# Editing a nanobody against a HEPN domain-containing protein

The target, a HEPN domain-containing protein from Bacteroidota: MKTETEIINLSDAKLRVAEFLLQNNFFDDAYYLGGYSFELCLKAKICKTLDIADFFDFDNTKNRRLPASRNKSKDNLYKSFKVHDYEQLLILSGLYTVFSEKISTDLEFEADWSVVSKWDESLRYSKGVNEMDVKSFMQSIKNIITWLKQYL

The starting nanobody, numbered sequentially along its chain: QVQLQESGGGLVQAGGSLRLSCAVSGSISRRATLDWYRQAPGKQRELVASLIIARRTLYADSVKGRFTITRDNAKNTVYLQMNSLKPEDTAVYYCHAWDYRPFSPRDSYDYWGQGTQVTVSS

Structure prediction before any mutation:
Amino acid sequence: MKTETEIINLSDAKLRVAEFLLQNNFFDDAYYLGGYSFELCLKAKICKTLDIADFFDFDNTKNRRLPASRNKSKDNLYKSFKVHDYEQLLILSGLYTVFSEKISTDLEFEADWSVVSKWDESLRYSKGVNEMDVKSFMQSIKNIITWLKQYL
Amino acid sequence: QVQLQESGGGLVQAGGSLRLSCAVSGSISRRATLDWYRQAPGKQRELVASLIIARRTLYADSVKGRFTITRDNAKNTVYLQMNSLKPEDTAVYYCHAWDYRPFSPRDSYDYWGQGTQVTVSS
Repeated sequence: MKTETEIINLSDAKLRVAEFLLQNNFFDDAYYLGGYSFELCLKAKICKTLDIADFFDFDNTKNRRLPASRNKSKDNLYKSFKVHDYEQLLILSGLYTVFSEKISTDLEFEADWSVVSKWDESLRYSKGVNEMDVKSFMQSIKNIITWLKQYL
Repeated sequence: QVQLQESGGGLVQAGGSLRLSCAVSGSISRRATLDWYRQAPGKQRELVASLIIARRTLYADSVKGRFTITRDNAKNTVYLQMNSLKPEDTAVYYCHAWDYRPFSPRDSYDYWGQGTQVTVSS
């Protein structure tokens, strides 16, 4: 993942995959990828705010091959999406004040954030999430990402 | 410190009605999300009804039109009104609270009640 534009494209792709997984009853995976898509949006905004398009370029061309047998990558991905990571990413993105203001003035947006901010606490234990929670989460993620994109 | 105590469970005939109560002791945000879950033997716990930050209600498809979640702030109590009960509604019902803090996730906690049994006979 190299540039702001590539990060935005990856976020969009992860969200589409998350929606497909939800439609096919893969609730844990949909939940995880939905949260990841929002993190990627925040990372793209960080690149824009810093005026460094490739800020998150971790390209190691010598080691670009990922082992196909990495069975524990799912646990590592869960650790990457802790709730305090969203707060840190919002601060670093420069959106913290406008996001807080939106929450205080728009009750539906606050409801969406209350659902999304819960995401970090469930990751530590990798317990199954139920369908209704994931449906609510996915809609809230989409609403927040739609709002966020006005600043990208 | 927050505690949740369910009451109102019991045995009821199919087609009947039952009202569950969840008393909330301690200090919880007025914008907390309050939920009812249920768990039948050998099944996963499922979300039945949710009152998200005193604003948005959600219901599982299996209970829409039959169940209603409400909150009485004066009594610090959340209710689940269950109408047109079916044998498939037989489960332990749990009250759950998410004490939401917008940018303080370490200060946001979820709390669970002990559960109350609902048995619907045919």

All structures and binding outcomes here are computed predictions, not measurements.

## CDR3 and CDR2 around target residues 111 to 119

Step 1. Introduced into the starting design, W98F produces essentially no change in predicted binding. The binder's Trp98 lies against target Lys118 and hydrogen-bonds to the Ser114 backbone. Phenylalanine keeps only the packing, which suggests the bond is dispensable. The starting design remains the current lead.

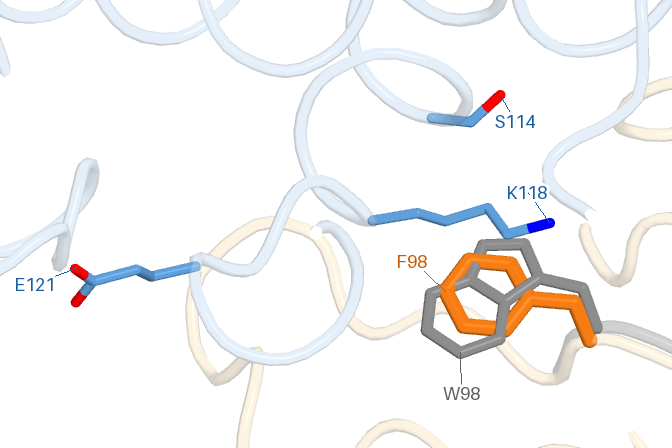
W98F near target Ser114, Lys118 and Glu121, with the old side chain gray, the new one orange and target residues blue. The close-ups each come from a single predicted structure, whose polar contacts are dashed; the text counts only contacts that most of the models share.

Step 2. The edit is I52E, and predicted binding worsens sharply. The binder's Ile52 in CDR2 rests on target Ala111 and Val115, whereas the variant cannot be placed reliably. Burying a charge against those nonpolar side chains is probably costly, and Ile52 stays.

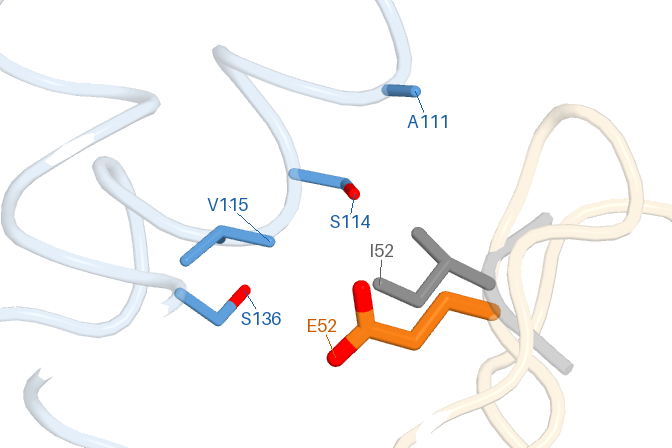
I52E beside target Ala111, Ser114, Val115 and Ser136.

Step 3. The modeled complex suggests that D110H tightens binding. The binder's Asp110 in CDR3 has no consistent partner, but histidine lies against target Lys118 and Trp119 and hydrogen-bonds to the Lys118 backbone, so its extra reach likely helps. Binder Asp35 and Tyr37 also engage Lys118, although Pro102 loses a backbone bond to target Trp113. This becomes the current lead.

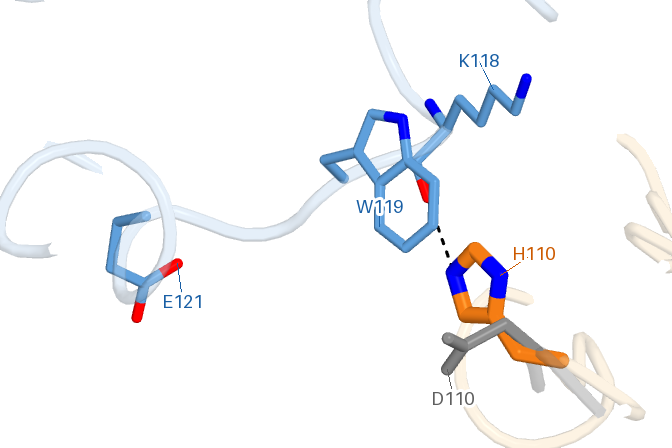
D110H beside target Lys118, Trp119 and Glu121.

## The hydrophobic patch and the acidic helix

Step 4. The I53L+L58E+F103L variant is expected to gain affinity. In CDR2, Leu53 adds target Ser114 to its contacts with Glu110 and Ala111, while Glu58 trades packing on Met132 for a hydrogen bond to Ser136. In CDR3, Leu103 keeps the largely hydrophobic patch of target Tyr96, Phe99, Ser100 and Ile103 and adds Trp113. Binder Asp61 also pairs with target Lys135. No single edit can be credited, and all three enter the current lead.

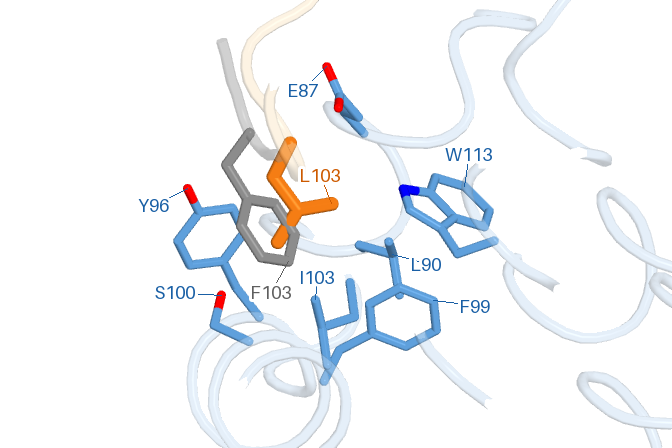
F103L among target Tyr96, Phe99, Ile103 and Trp113.

Step 5. R31H+S50W+R56H has a clear predicted consequence: a large loss of binding. No dependable pose emerges. In the current lead, binder Arg31 forms a salt bridge with target Glu110, and Arg56 with Glu108 and Asp112. Mostly neutral histidines would replace these poorly, and tryptophan may crowd the spot where binder Ser50 grazes target Met132. All three edits are dropped.

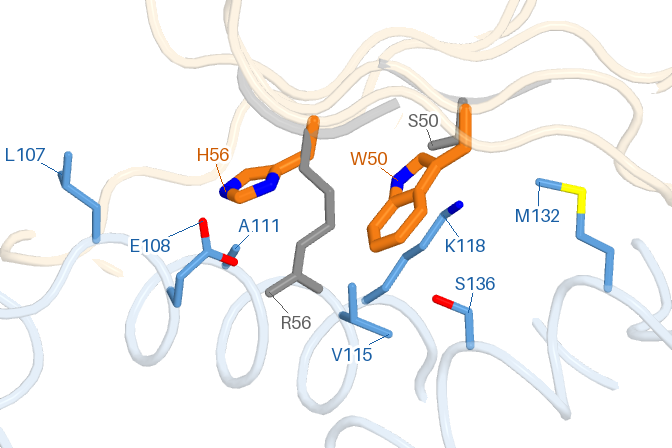
R56H and S50W laid onto the earlier pose, near target Glu108, Val115 and Met132.

Step 6. Added to the current lead, R56Q+P102Y+L103K produces a steep fall in predicted binding. Again the pose is uncertain. The edits remove the charge of binder Arg56, replace the proline touching target Ile103 and offer lysine to the hydrophobic patch. Any of these could be responsible, and none is kept.

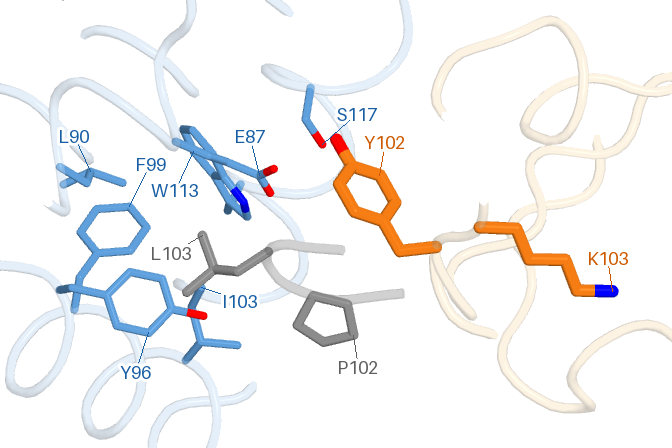
L103K and P102Y laid onto the earlier pose, near target Tyr96, Phe99, Ile103 and Trp113.

Step 7. With R55K+Y59I+L103W, modeled binding worsens. Binder Lys55 loses the arginine's hold on target Leu107 and Glu108, while position 59 still only brushes Met132. Trp103 touches just Ser100 of the target patch, perhaps because it is too bulky to settle in. The current lead stands.

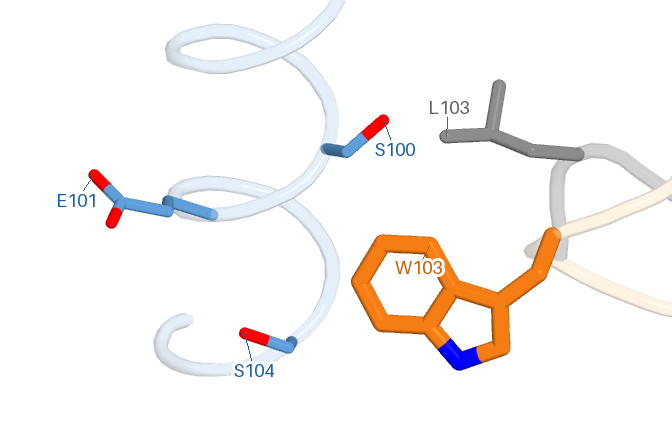
L103W near target Ser100, Glu101 and Ser104, with the old binder laid onto the new pose.

Step 8. The model suggests that R31I+W98E+L103W greatly loosens binding. It finds no convincing arrangement, so the explanation is tentative: the binder gives up Arg31's salt bridge to target Glu110, Trp98's ring against Lys118 and Leu103's fit in the patch all at once. The variant is set aside.

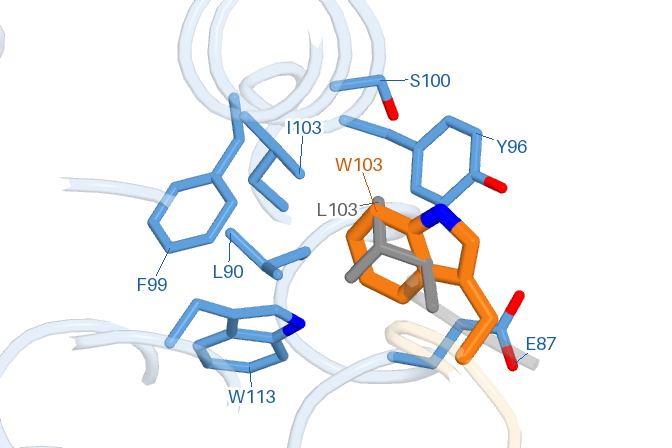
L103W at target Tyr96, Phe99, Ile103 and Trp113.

## The center of the interface

Step 9. The I52E+W98D+L103W variant is expected to lose much of its affinity. It also lacks a reliable pose and is discarded. The glutamate facing target Ala111 and Val115 does comparable damage alone in step 2, so this says little about the other two edits.

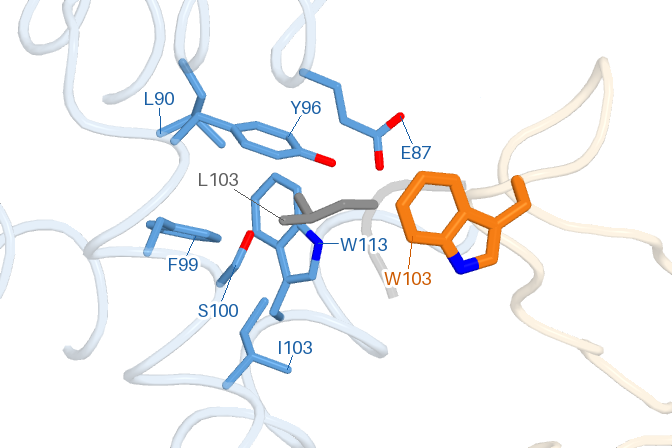
L103W laid onto the earlier pose, among target Tyr96, Phe99, Ile103 and Trp113.

Step 10. For S50M+I52K+Y100F, the predicted consequence is a large loss. The binder shifts, with Lys52 leaving target Ala111 and bonding to Ser136, though it still touches Val115. Phe100 exchanges target Glu110 for Ser117, Met50 makes only glancing contacts, and binder Tyr37 loses its hydrogen bond to target Asp133. Charge at position 52 is again a suspect. Nothing carries forward.

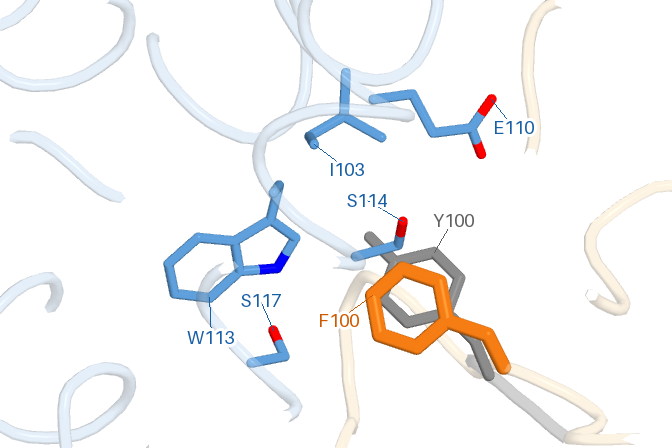
Y100F near target Glu110, Trp113, Ser114 and Ser117.

Step 11. Introduced into the current lead, S50A+I52Q produces a large drop in predicted binding. The pose moves, Ala50 has no stable contact, and Gln52 only skims target Val115 and Ser136. Since binder Ser50 contributes little contact to begin with, the likelier lesson is that even a neutral polar residue replaces Ile52 poorly. Both edits are dropped.

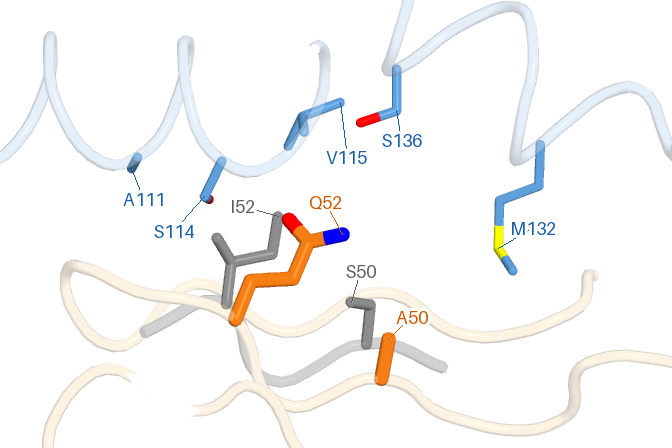
I52Q and S50A near target Ala111, Val115, Met132 and Ser136.

## The CDR2 arginines and CDR3 contacts

Step 12. The edit is R56K, and predicted binding weakens. Lysine keeps the salt bridge to target Glu108 but loses both the one to Asp112 and the hydrogen bond to the Glu108 backbone. Charge alone seems insufficient, as arginine's broad guanidinium group can serve several partners at once. Binder Arg56 stays.

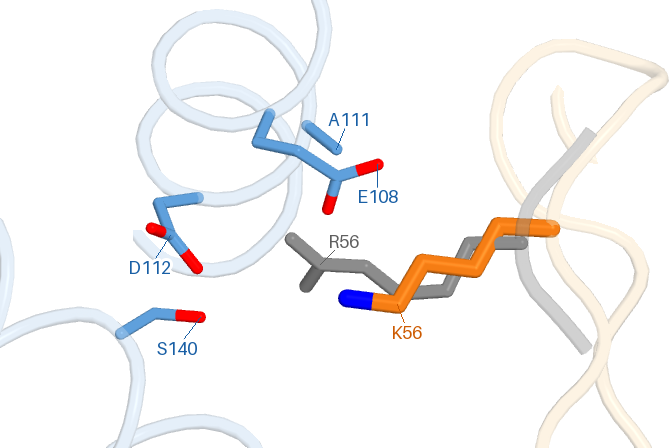
R56K beside target Glu108, Ala111 and Asp112.

Step 13. The modeled complex suggests that W98F, now tried on the current lead, leaves binding about the same. Phe98 again lacks the bond to the target's Ser114 backbone but lies against Ser117 and Lys118. Either aromatic ring appears adequate, and tryptophan is retained.

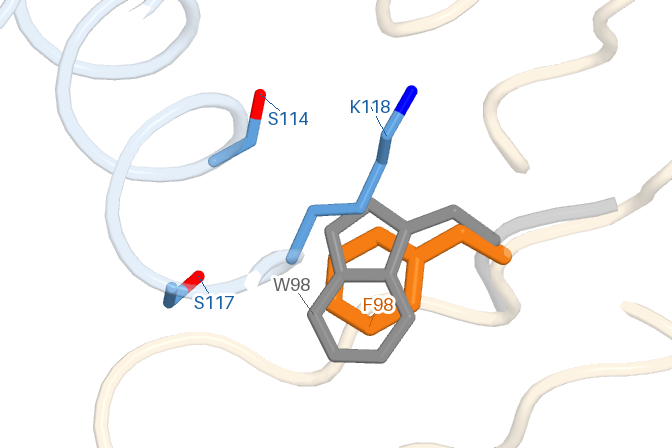
W98F beside target Ser114, Ser117 and Lys118.

Step 14. The R55G+S104T variant is expected to lose affinity. Glycine gives up binder Arg55's packing on target Leu107 and its salt bridge to Glu108. Thr104 loses only a faint contact with target Glu87, so the missing arginine is the more plausible cause. Neither edit is kept.

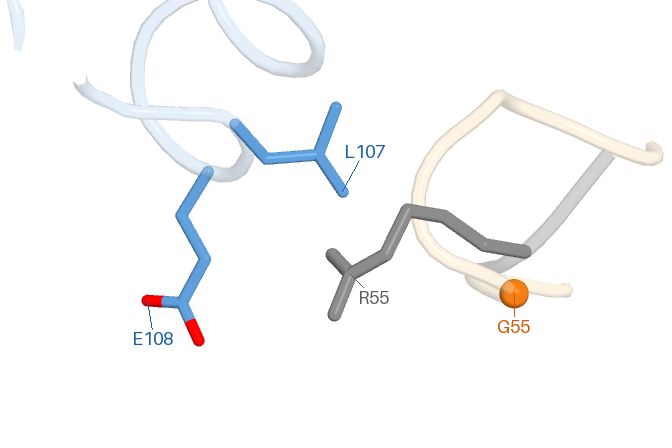
R55G beside target Leu107 and Glu108.

Step 15. R55V+L103F+S104R has a loss of binding as its computed consequence. Val55 touches target Leu107 and Glu108 but cannot form a salt bridge, and Arg104 finds no lasting partner. Phe103 covers more of the target patch, adding Glu87 and Leu90, yet that broader contact does not rescue the combination. The current lead is unchanged.

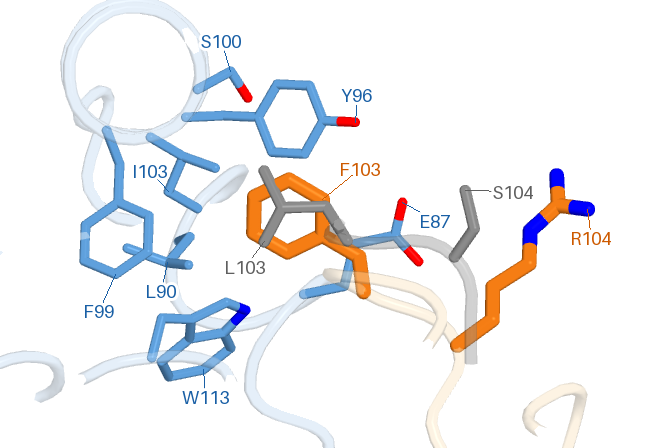
L103F and S104R near target Glu87, Leu90, Tyr96, Phe99 and Trp113.

Step 16. Added to the current lead, P105R+H110E produces little net change in predicted binding. Arg105 only grazes target Glu87, which the proline rests on. Glu110 in the binder loses histidine's backbone bond and its contacts with target Trp119 and Leu123, but gains a salt bridge to Lys118 that may compensate. Neither edit is adopted.

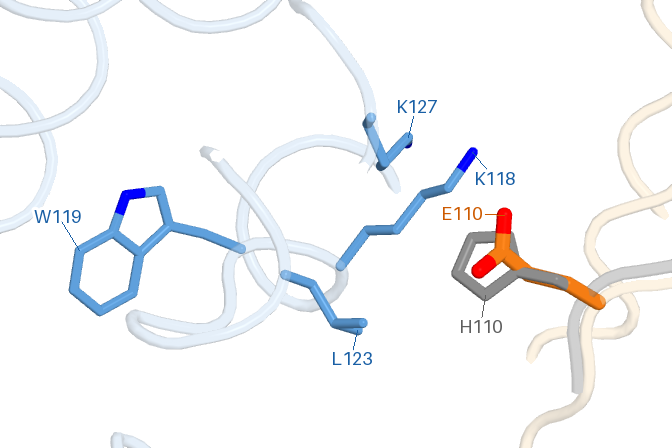
H110E near target Lys118, Trp119, Leu123 and Lys127.

## Loop residues near target Ile103 and Glu110

Step 17. With L53F, modeled binding worsens greatly. Phenylalanine touches the same target residues as leucine (Glu110, Ala111 and Ser114), so its own contacts do not explain this. Elsewhere, binder Tyr37, Arg55 and Leu103 lose contacts with target Asp133, Leu107 and Trp113, respectively. The larger ring may disturb how the binder sits, and Leu53 stays.

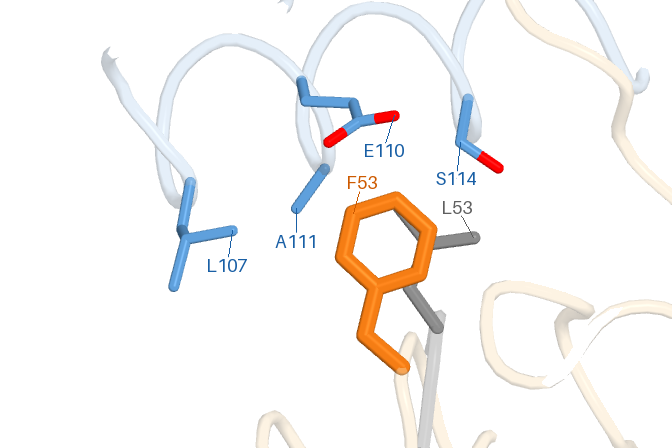
L53F beside target Leu107, Glu110, Ala111 and Ser114.

Step 18. The model suggests that P102K+S108N tightens binding. Neither new CDR3 side chain holds a steady contact, and the proline's packing on target Ile103 disappears. However, the backbone of binder Leu103 gains a hydrogen bond to target Trp113. The loop may settle differently, though the two edits cannot be separated. Both are carried forward.

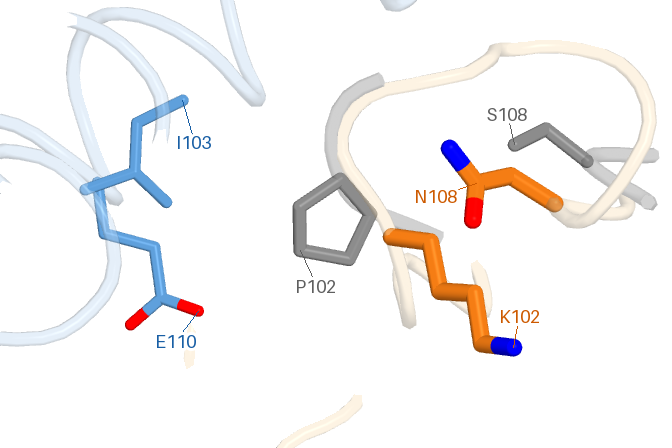
P102K and S108N with target Ile103 and Glu110.

## The whole interface

The best design carries I53L+L58E+P102K+F103L+S108N+D110H. Its interface is modeled with confidence, and it is predicted to bind far better than the start.

Its sequence: QVQLQESGGGLVQAGGSLRLSCAVSGSISRRATLDWYRQAPGKQRELVASLILARRTEYADSVKGRFTITRDNAKNTVYLQMNSLKPEDTAVYYCHAWDYRKLSPRDNYHYWGQGTQVTVSS

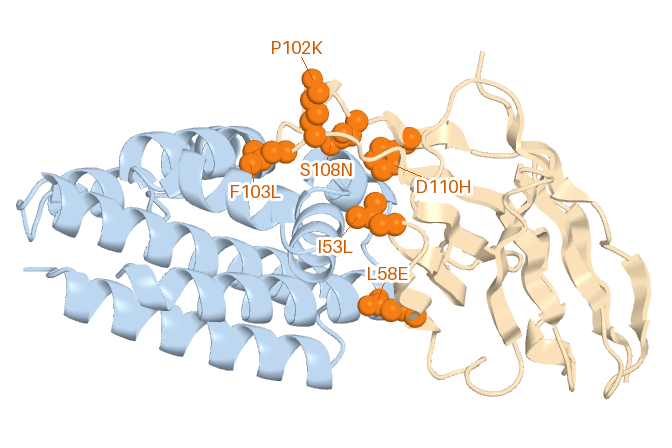
The final complex, with the target pale blue, the binder pale orange and side chains that differ from the start as orange spheres.

The predictions favor aliphatic side chains at the center: isoleucine at binder position 52 against target Ala111 and Val115, and leucine or isoleucine at 53. Charged or polar residues at 52 and phenylalanine at 53 are best avoided. The target patch around Tyr96, Phe99 and Trp113 accepts leucine or phenylalanine at binder position 103. Variants with tryptophan or lysine there fare poorly, though always alongside other edits.

For target Glu108, Glu110 and Asp112, the models favor keeping binder Arg31, Arg55 and Arg56. The evidence is cleanest at 56, where even lysine falls short. Target Lys118 suits an aromatic ring at binder position 98 and a residue at 110 that reaches it, histidine or possibly glutamate. Finally, the best design retains Tyr100 against target Trp113 and Ser114, and Tyr37's hydrogen bond to target Asp133, which many variants with weaker predicted binding lose.